The target is a DUF4240 domain-containing protein.
Target sequence: MGYWGYFVVARSERPLAELTALQGVRDQLTLHEQRAGGWQVWECPGGGDATQDVGSMNALALETGAPALFGYVMDSDCVVVEAAGPESGAWTTCLARGAMAAYMGGDDLTLEDYFLEPRDAAERAVAWAAEAGRDVPDEPLIEVLTADPDPFAEALFFRLLDGLGVEQPPQ
Starting binder sequence: REKREGQSSELEEFESEKSILYEVRVYLNGKLEKTIYLNIDKETEELEQKIYDKNGNLVFEKTTKASKQRAKHLAKTIYRIYR

Backbone model:
Amino acid sequence: MGYWGYFVVARSERPLAELTALQGVRDQLTLHEQRAGGWQVWECPGGGDATQDVGSMNALALETGAPALFGYVMDSDCVVVEAAGPESGAWTTCLARGAMAAYMGGDDLTLEDYFLEPRDAAERAVAWAAEAGRDVPDEPLIEVLTADPDPFAEALFFRLLDGLGVEQPPQ
Amino acid sequence: REKREGQSSELEEFESEKSILYEVRVYLNGKLEKTIYLNIDKETEELEQKIYDKNGNLVFEKTTKASKQRAKHLAKTIYRIYR
């Protein structure tokens, strides 16, 4: 049995669990990691109570004034990604697309009804990073967006953060 | 997928003795745009997905094998994609 759960990523001087946009899930969130530049990664192992909703990344981005990112990990096999920038708006994509296709019961064409394809997602990711003040190349982003898990899909989510310029803390 | 202005969604769950049905209704500017059904048989673990357009036409249908946990998380994912 792999990991089921989600991560919320945003830039804020306040703990994300204290923000209005995340109030509905405040008690379900645990700080997972602080990254450079005021970035925080919060985790909800198991994905939380089915009756509670993490809310939109668009609302979180508007409240913080910086881009926001959400990753929902399904059995360590794949990740649903929801992202938003205050100016560029919201979009969805996925990581580990082969495994995601198996979950959706279709081929890659079915995925395009739900998720931006890797090149389109990378273009939106570059814009996302630019709103955070980072000029990032698209090639590493396309690589992550097309990669298989190695060995777990949640690792791809953190590689995506690296590619977005959401840097790990020093050392 | 790009998030669209005026788009919203609703998720409902209907549980019976043998199955769980998830219904995701997608709206654009308050009008129904599509309906997505996920029905998971608890004993056989057969997951039936059906998608109907705004006119009620069936435009997608597939049956796969899935656990109750996977079916639930898939329904929640579709809901989030369209909300």
Every structure and every outcome described here is computed, and none has been measured in an experiment.

The first candidate carries two changes to the starting design, Lys62 to Asn on strand 5 and His73 to Pro on helix 1. Together they likely make it a tighter binder than the incumbent, and it becomes the new incumbent. The Lys62 side chain hydrogen-bonds to the backbone of the target's Gly105 and packs there; Asn62 keeps the bond but loses the packing. His73 packs against the target's Trp4 and Tyr72 and hydrogen-bonds to Tyr72. Pro73 gives up that bond, keeps both aromatic neighbors and adds Gly48. A compact, nonpolar residue may suit this aromatic patch, but the pair is tested together, so neither change earns the credit alone.

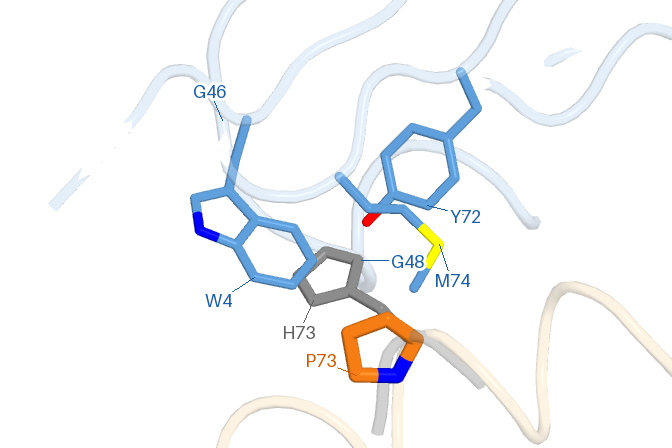
Close-up of His73 to Pro, with the old side chain in gray, the new one in orange and the target's Trp4, Gly46, Gly48, Tyr72 and Met74 in blue. Each close-up shows one of several predicted models, with close polar atoms joined by dashes; the text follows the consensus of the predictions, so the two can differ.

The next candidate pairs Glu2 to Trp, in the N-terminal loop, with Tyr82 to Asn, near the end of helix 1. Within the binder, this double change is predicted to decrease affinity for the target by a large margin, so the incumbent stays. Glu2 forms a salt bridge with the target's Arg124, while Tyr82 packs on Tyr114 and its side chain hydrogen-bonds to the backbone of Asp113. Neither replacement settles into a position the model trusts. Trp cannot offer Arg124 a negative charge, and Asn has no ring to set against Tyr114; either loss could contribute, and the pair does not separate them.

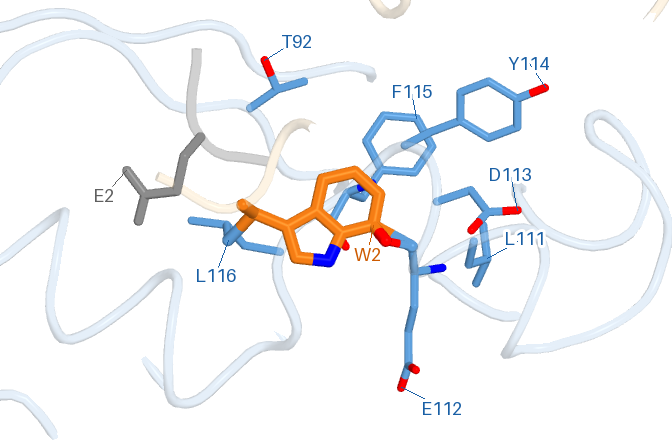
Close-up of Glu2 to Trp, with the target's Thr92, Leu111, Glu112, Asp113, Tyr114, Phe115 and Leu116.

Now Arg1 to Leu, at the very start of the binder. The predicted affinity it confers roughly equals that of the incumbent, which is kept. Residue 1 hydrogen-bonds to the target's Thr92 through its own backbone, and Leu1 preserves those bonds along with the packing on Tyr114. Only the arginine side chain's bond to the backbone of Asp113 disappears. The backbone contacts probably matter more here than the side chain's charge.

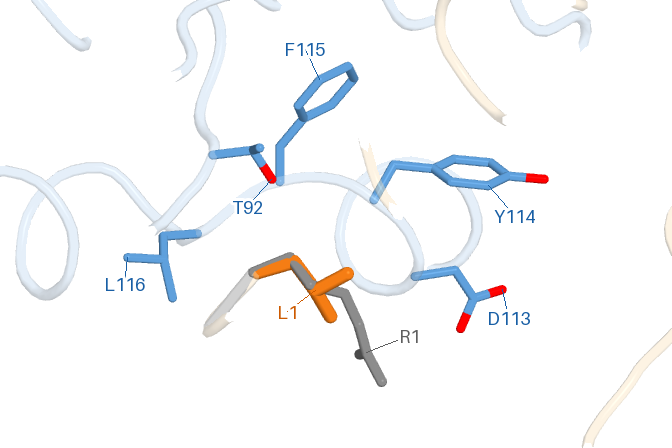
Close-up of Arg1 to Leu, with the target's Thr92, Asp113, Tyr114, Phe115 and Leu116.

Asn62 to His revisits strand 5. It likely makes the binder neither tighter nor looser than the incumbent, which remains in place. Like Asn62, His62 uses its side chain to hydrogen-bond to the backbone of the target's Gly105, and it also packs on Gly105 and Gly106. Elsewhere, Tyr79 picks up Gln52 and Arg80 picks up Val54. Both side chains are polar and can make the same bond, which may be why the swap changes so little.

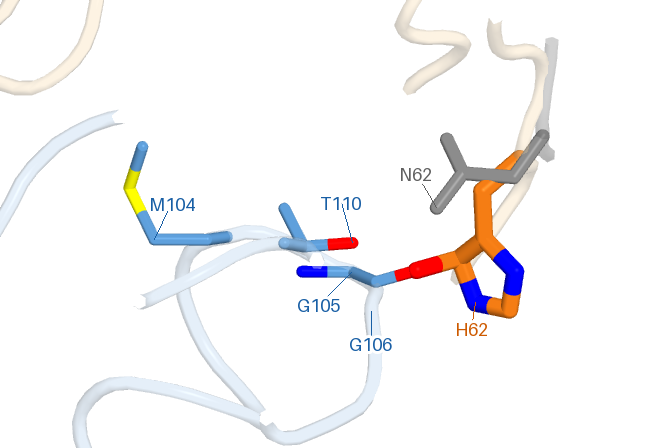
Close-up of Asn62 to His, with the target's Met104, Gly105, Gly106 and Thr110.

Arg70 to Pro falls on helix 1. Within the binder, this change is expected to decrease affinity for the target, and the incumbent is retained. Arg70 lies against the target's Tyr103; Pro70 touches Trp4 instead. Gln69 takes up contact with Tyr103, and Thr64 gains a side-chain bond to the backbone of Met104, but Asn62 loses its bond to Gly105. Proline is much shorter than arginine, so lost reach toward Tyr103 is a plausible reason.

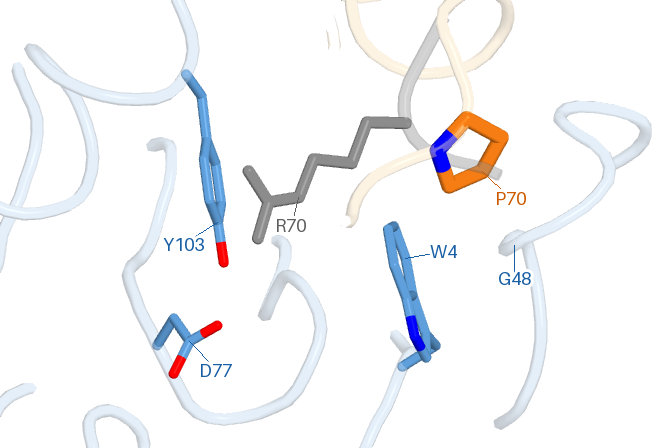
Close-up of Arg70 to Pro, with the target's Trp4, Gly48, Asp77 and Tyr103.

Lys72 to Glu, also on helix 1, reverses a charge. The modelled affinity it confers is about equal to the incumbent's, and the incumbent stands. Lys72 makes only marginal contact with the target's Asp49, and Glu72 brings a second negative charge near it. Meanwhile Arg80 gains packing on Val54 and a bond to its backbone, Lys3 gains Glu82, and Arg83 loses Gly55. With so slight a contact at the outset, the reversed charge may simply carry little weight.

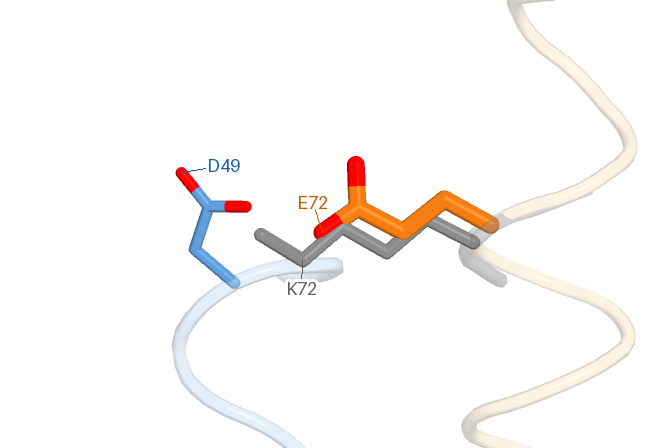
Close-up of Lys72 to Glu, with the target's Asp49.

Pro73 to Met returns to the helix position facing Trp4 and Tyr72. It likely makes a looser binder than the incumbent, which is kept. Met73 still packs on both aromatic residues and adds the target's Met74, but it drops Gly48, and Ile78 loses Met104. Methionine is nonpolar too, so polarity is not the issue; its longer side chain may fit less well than compact proline.

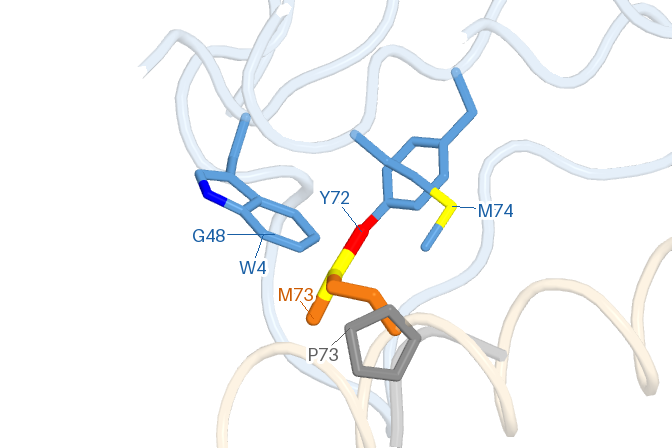
Close-up of Pro73 to Met, with the target's Trp4, Gly48, Tyr72 and Met74.

Lys76 to Ile is one turn further along helix 1. Within the binder, this change is predicted to increase affinity for the target, and the candidate becomes the incumbent. The Lys76 side chain hydrogen-bonds to the backbone of the target's Gly48; Ile76 instead packs on Asp49 and Gln52. Lys72 now packs on Asp49, and Arg80 gains Val54, while Arg83 loses Gly55. An uncharged side chain costs less to bury than lysine, which may outweigh the lost bond.

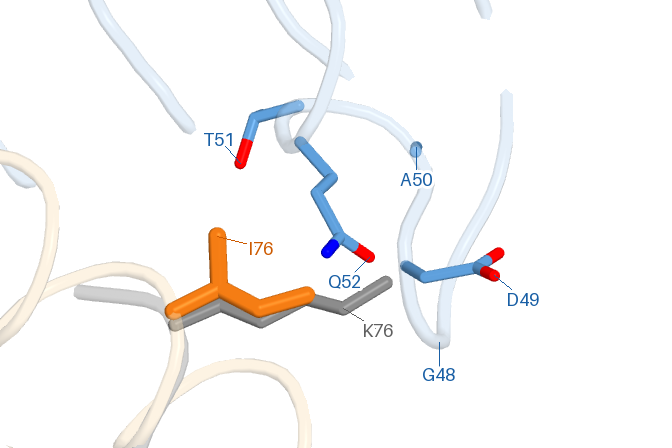
Close-up of Lys76 to Ile, with the target's Gly48, Asp49, Ala50, Thr51 and Gln52.

Tyr82 to Phe removes a single hydroxyl near the end of helix 1. The computed affinity it confers is on a par with the incumbent's, so nothing is carried forward. The side-chain bond to the backbone of the target's Asp113 goes, but the packing on Tyr114 stays. Glu2 also loses its packing on Arg124, and Phe60 loses Thr110. The aromatic ring, common to both residues, probably supplies most of what this position offers.

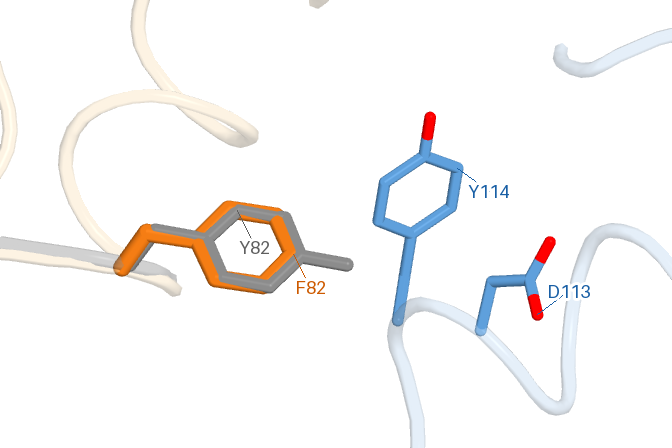
Close-up of Tyr82 to Phe, with the target's Asp113 and Tyr114.

Pro73 to Leu tries another nonpolar side chain on helix 1. It likely makes a far looser binder than the incumbent, which stays. Leu73 touches the same two target residues as Pro73, Trp4 and Tyr72. Arg80 and Arg83 gain salt bridges with Asp53, while the binder's Leu74 loses the target's Met74, Lys72 loses Asp49 and Phe60 loses Thr110. Leucine is bulkier than proline, but these contacts do not explain so large a drop.

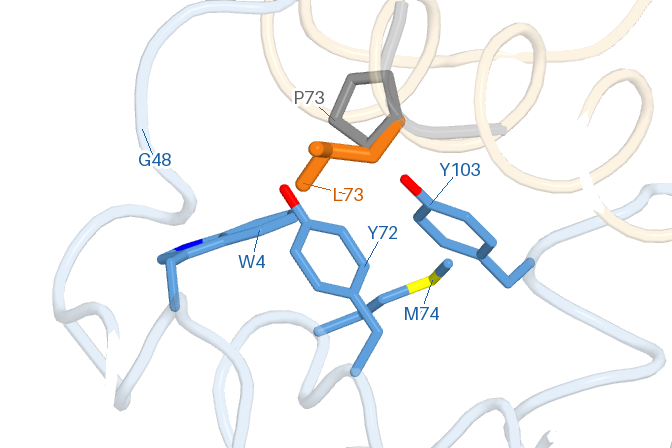
Close-up of Pro73 to Leu, with the target's Trp4, Gly48, Tyr72, Met74 and Tyr103.

The next candidate combines Leu74 to Trp and Ile81 to Trp, both on helix 1. Within the binder, the double change is expected to decrease affinity for the target greatly, and the incumbent holds. Leu74 packs on the target's Met74, Tyr103 and Met104; Trp74 keeps only Met104 and turns up against Tyr114 and Phe115. Trp81 keeps Thr92 and Tyr114 but loses Phe115. Lys3 loses its backbone pairing with Ala90, and Gln49 its bond to the backbone of Met104. Two such large side chains may be too bulky for this surface, though their effects cannot be told apart.

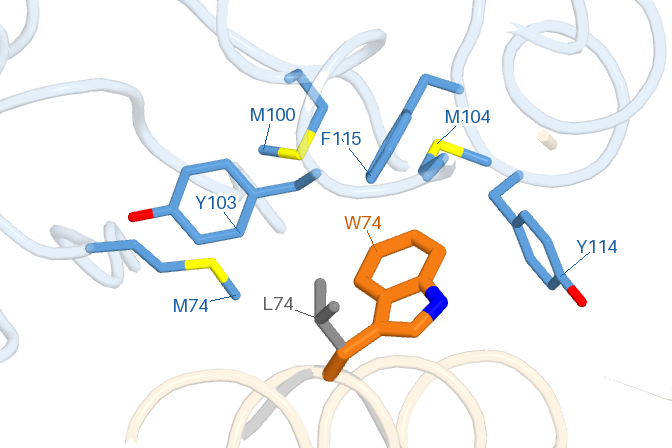
Close-up of Leu74 to Trp, with the target's Met74, Met100, Tyr103, Met104, Tyr114 and Phe115.

Arg70 to Met puts a long, uncharged side chain on helix 1. The predicted affinity it confers exceeds that of the incumbent, and this candidate takes over. Arg70 packs on the target's Trp4 and Tyr103; Met70 holds both and adds Met74. Thr64 gains packing on Tyr103 and a side-chain bond to its backbone, and Lys72 gains Gly48. Methionine is long enough to keep Tyr103, as proline did not, and its nonpolar character likely suits these neighbors better than a charge.

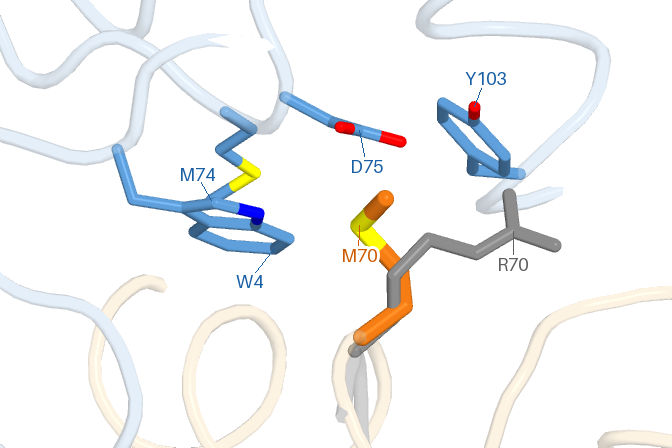
Close-up of Arg70 to Met, with the target's Trp4, Met74, Asp75 and Tyr103.

Arg1 to Phe goes back to the N-terminal loop. It likely makes the binder neither tighter nor looser than the incumbent, which is unchanged. As with Leu1, the backbone bonds to the target's Thr92 and the packing on Tyr114 persist, while the side-chain bond to the backbone of Asp113 is lost. That bond seems to add little.

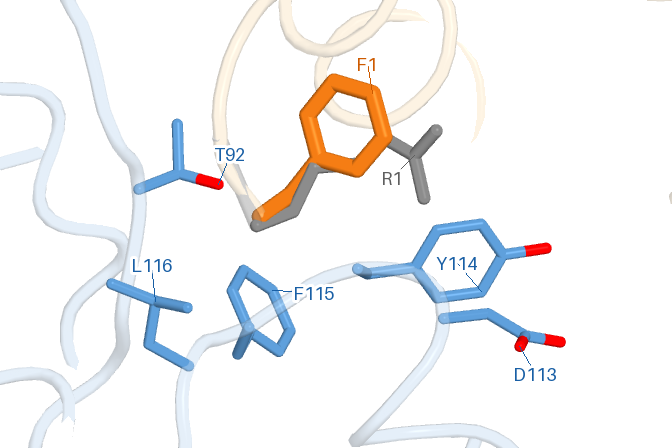
Close-up of Arg1 to Phe, with the target's Thr92, Asp113, Tyr114, Phe115 and Leu116.

Arg80 to Tyr affects a well-connected residue on helix 1. Within the binder, this change is predicted to decrease affinity for the target severely, and the incumbent stays. Arg80 forms a salt bridge with the target's Glu82, hydrogen-bonds to the backbones of Thr51 and Val54, and packs on all three and on Phe70. Tyr80 retains only Phe70 and adds Tyr72. Lys3 picks up a salt bridge with Glu82, but Gln49 and Thr64 lose backbone bonds. Tyrosine has no positive charge to pair with Glu82, a likely part of the loss.

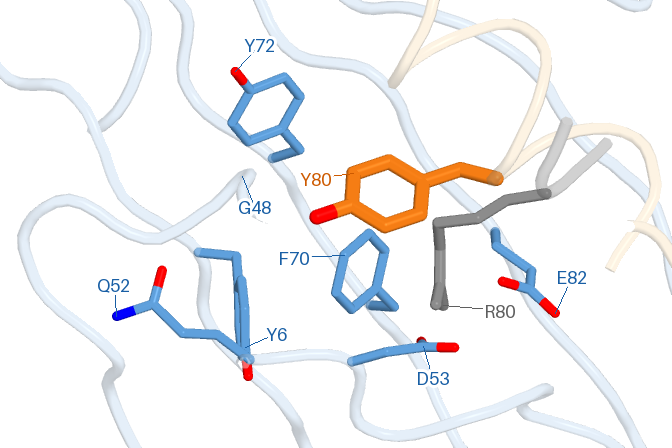
Close-up of Arg80 to Tyr, with the target's Tyr6, Gly48, Gln52, Asp53, Phe70, Tyr72 and Glu82.

Leu74 to Gln makes a nonpolar helix position polar. The modelled affinity it confers trails the incumbent's by a wide margin, and the incumbent is kept. Leu74 packs on the target's Met74 and Met104. Gln74 holds Met104, adds Tyr103 and hydrogen-bonds to its backbone, but gives up Met74. Met70 also loses Met74, and Thr64 loses Tyr103. A polar side chain is probably a poor match for this methionine-rich spot, even with a new bond.

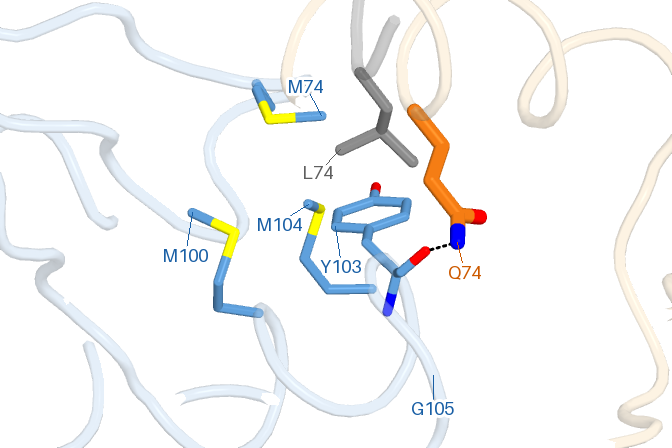
Close-up of Leu74 to Gln, with the target's Met74, Met100, Tyr103, Met104 and Gly105.

The best design overall is therefore the incumbent with Asn62, Met70, Pro73 and Ile76, predicted to bind far more tightly than the starting design.
Final binder sequence: REKREGQSSELEEFESEKSILYEVRVYLNGKLEKTIYLNIDKETEELEQKIYDKNGNLVFENTTKASKQMAKPLAITIYRIYR

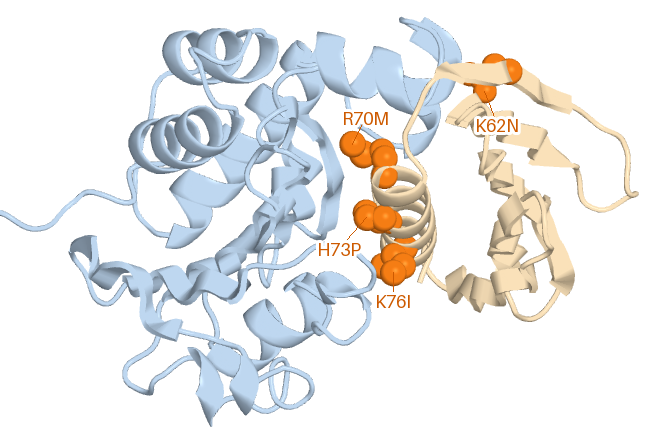
The whole final complex, with the target in pale blue, the binder in pale orange and the side chains that differ from the start as orange spheres.

What this target seems to want is a helix with a mostly nonpolar face and a well-placed arginine. The predictions favor a long, uncharged side chain at position 70, where Met reaches Trp4, Met74 and Tyr103, and a nonpolar one at 76, beside Asp49 and Gln52. At 73 they favor proline over Met or Leu; its advantage over His is less certain, because that change arrived together with Asn62. Position 74 calls for leucine against the target's methionines: Gln is predicted to cost a great deal, while Trp was tried only alongside a second Trp at 81. Arg80 is worth keeping for Glu82 and the backbones of Thr51 and Val54. Position 82 appears to need an aromatic ring more than a hydroxyl.

Other positions look forgiving. Asn or His serves at 62, Arg, Leu or Phe at 1, and either charge at 72, at least in the backgrounds tested. The predictions advise against shortening residue 70 to proline, making 74 polar, replacing Arg80 with tyrosine, or exchanging Pro73 for a larger nonpolar residue. Losing Glu2 and the ring at 82 together also looks costly, though which loss matters more remains open.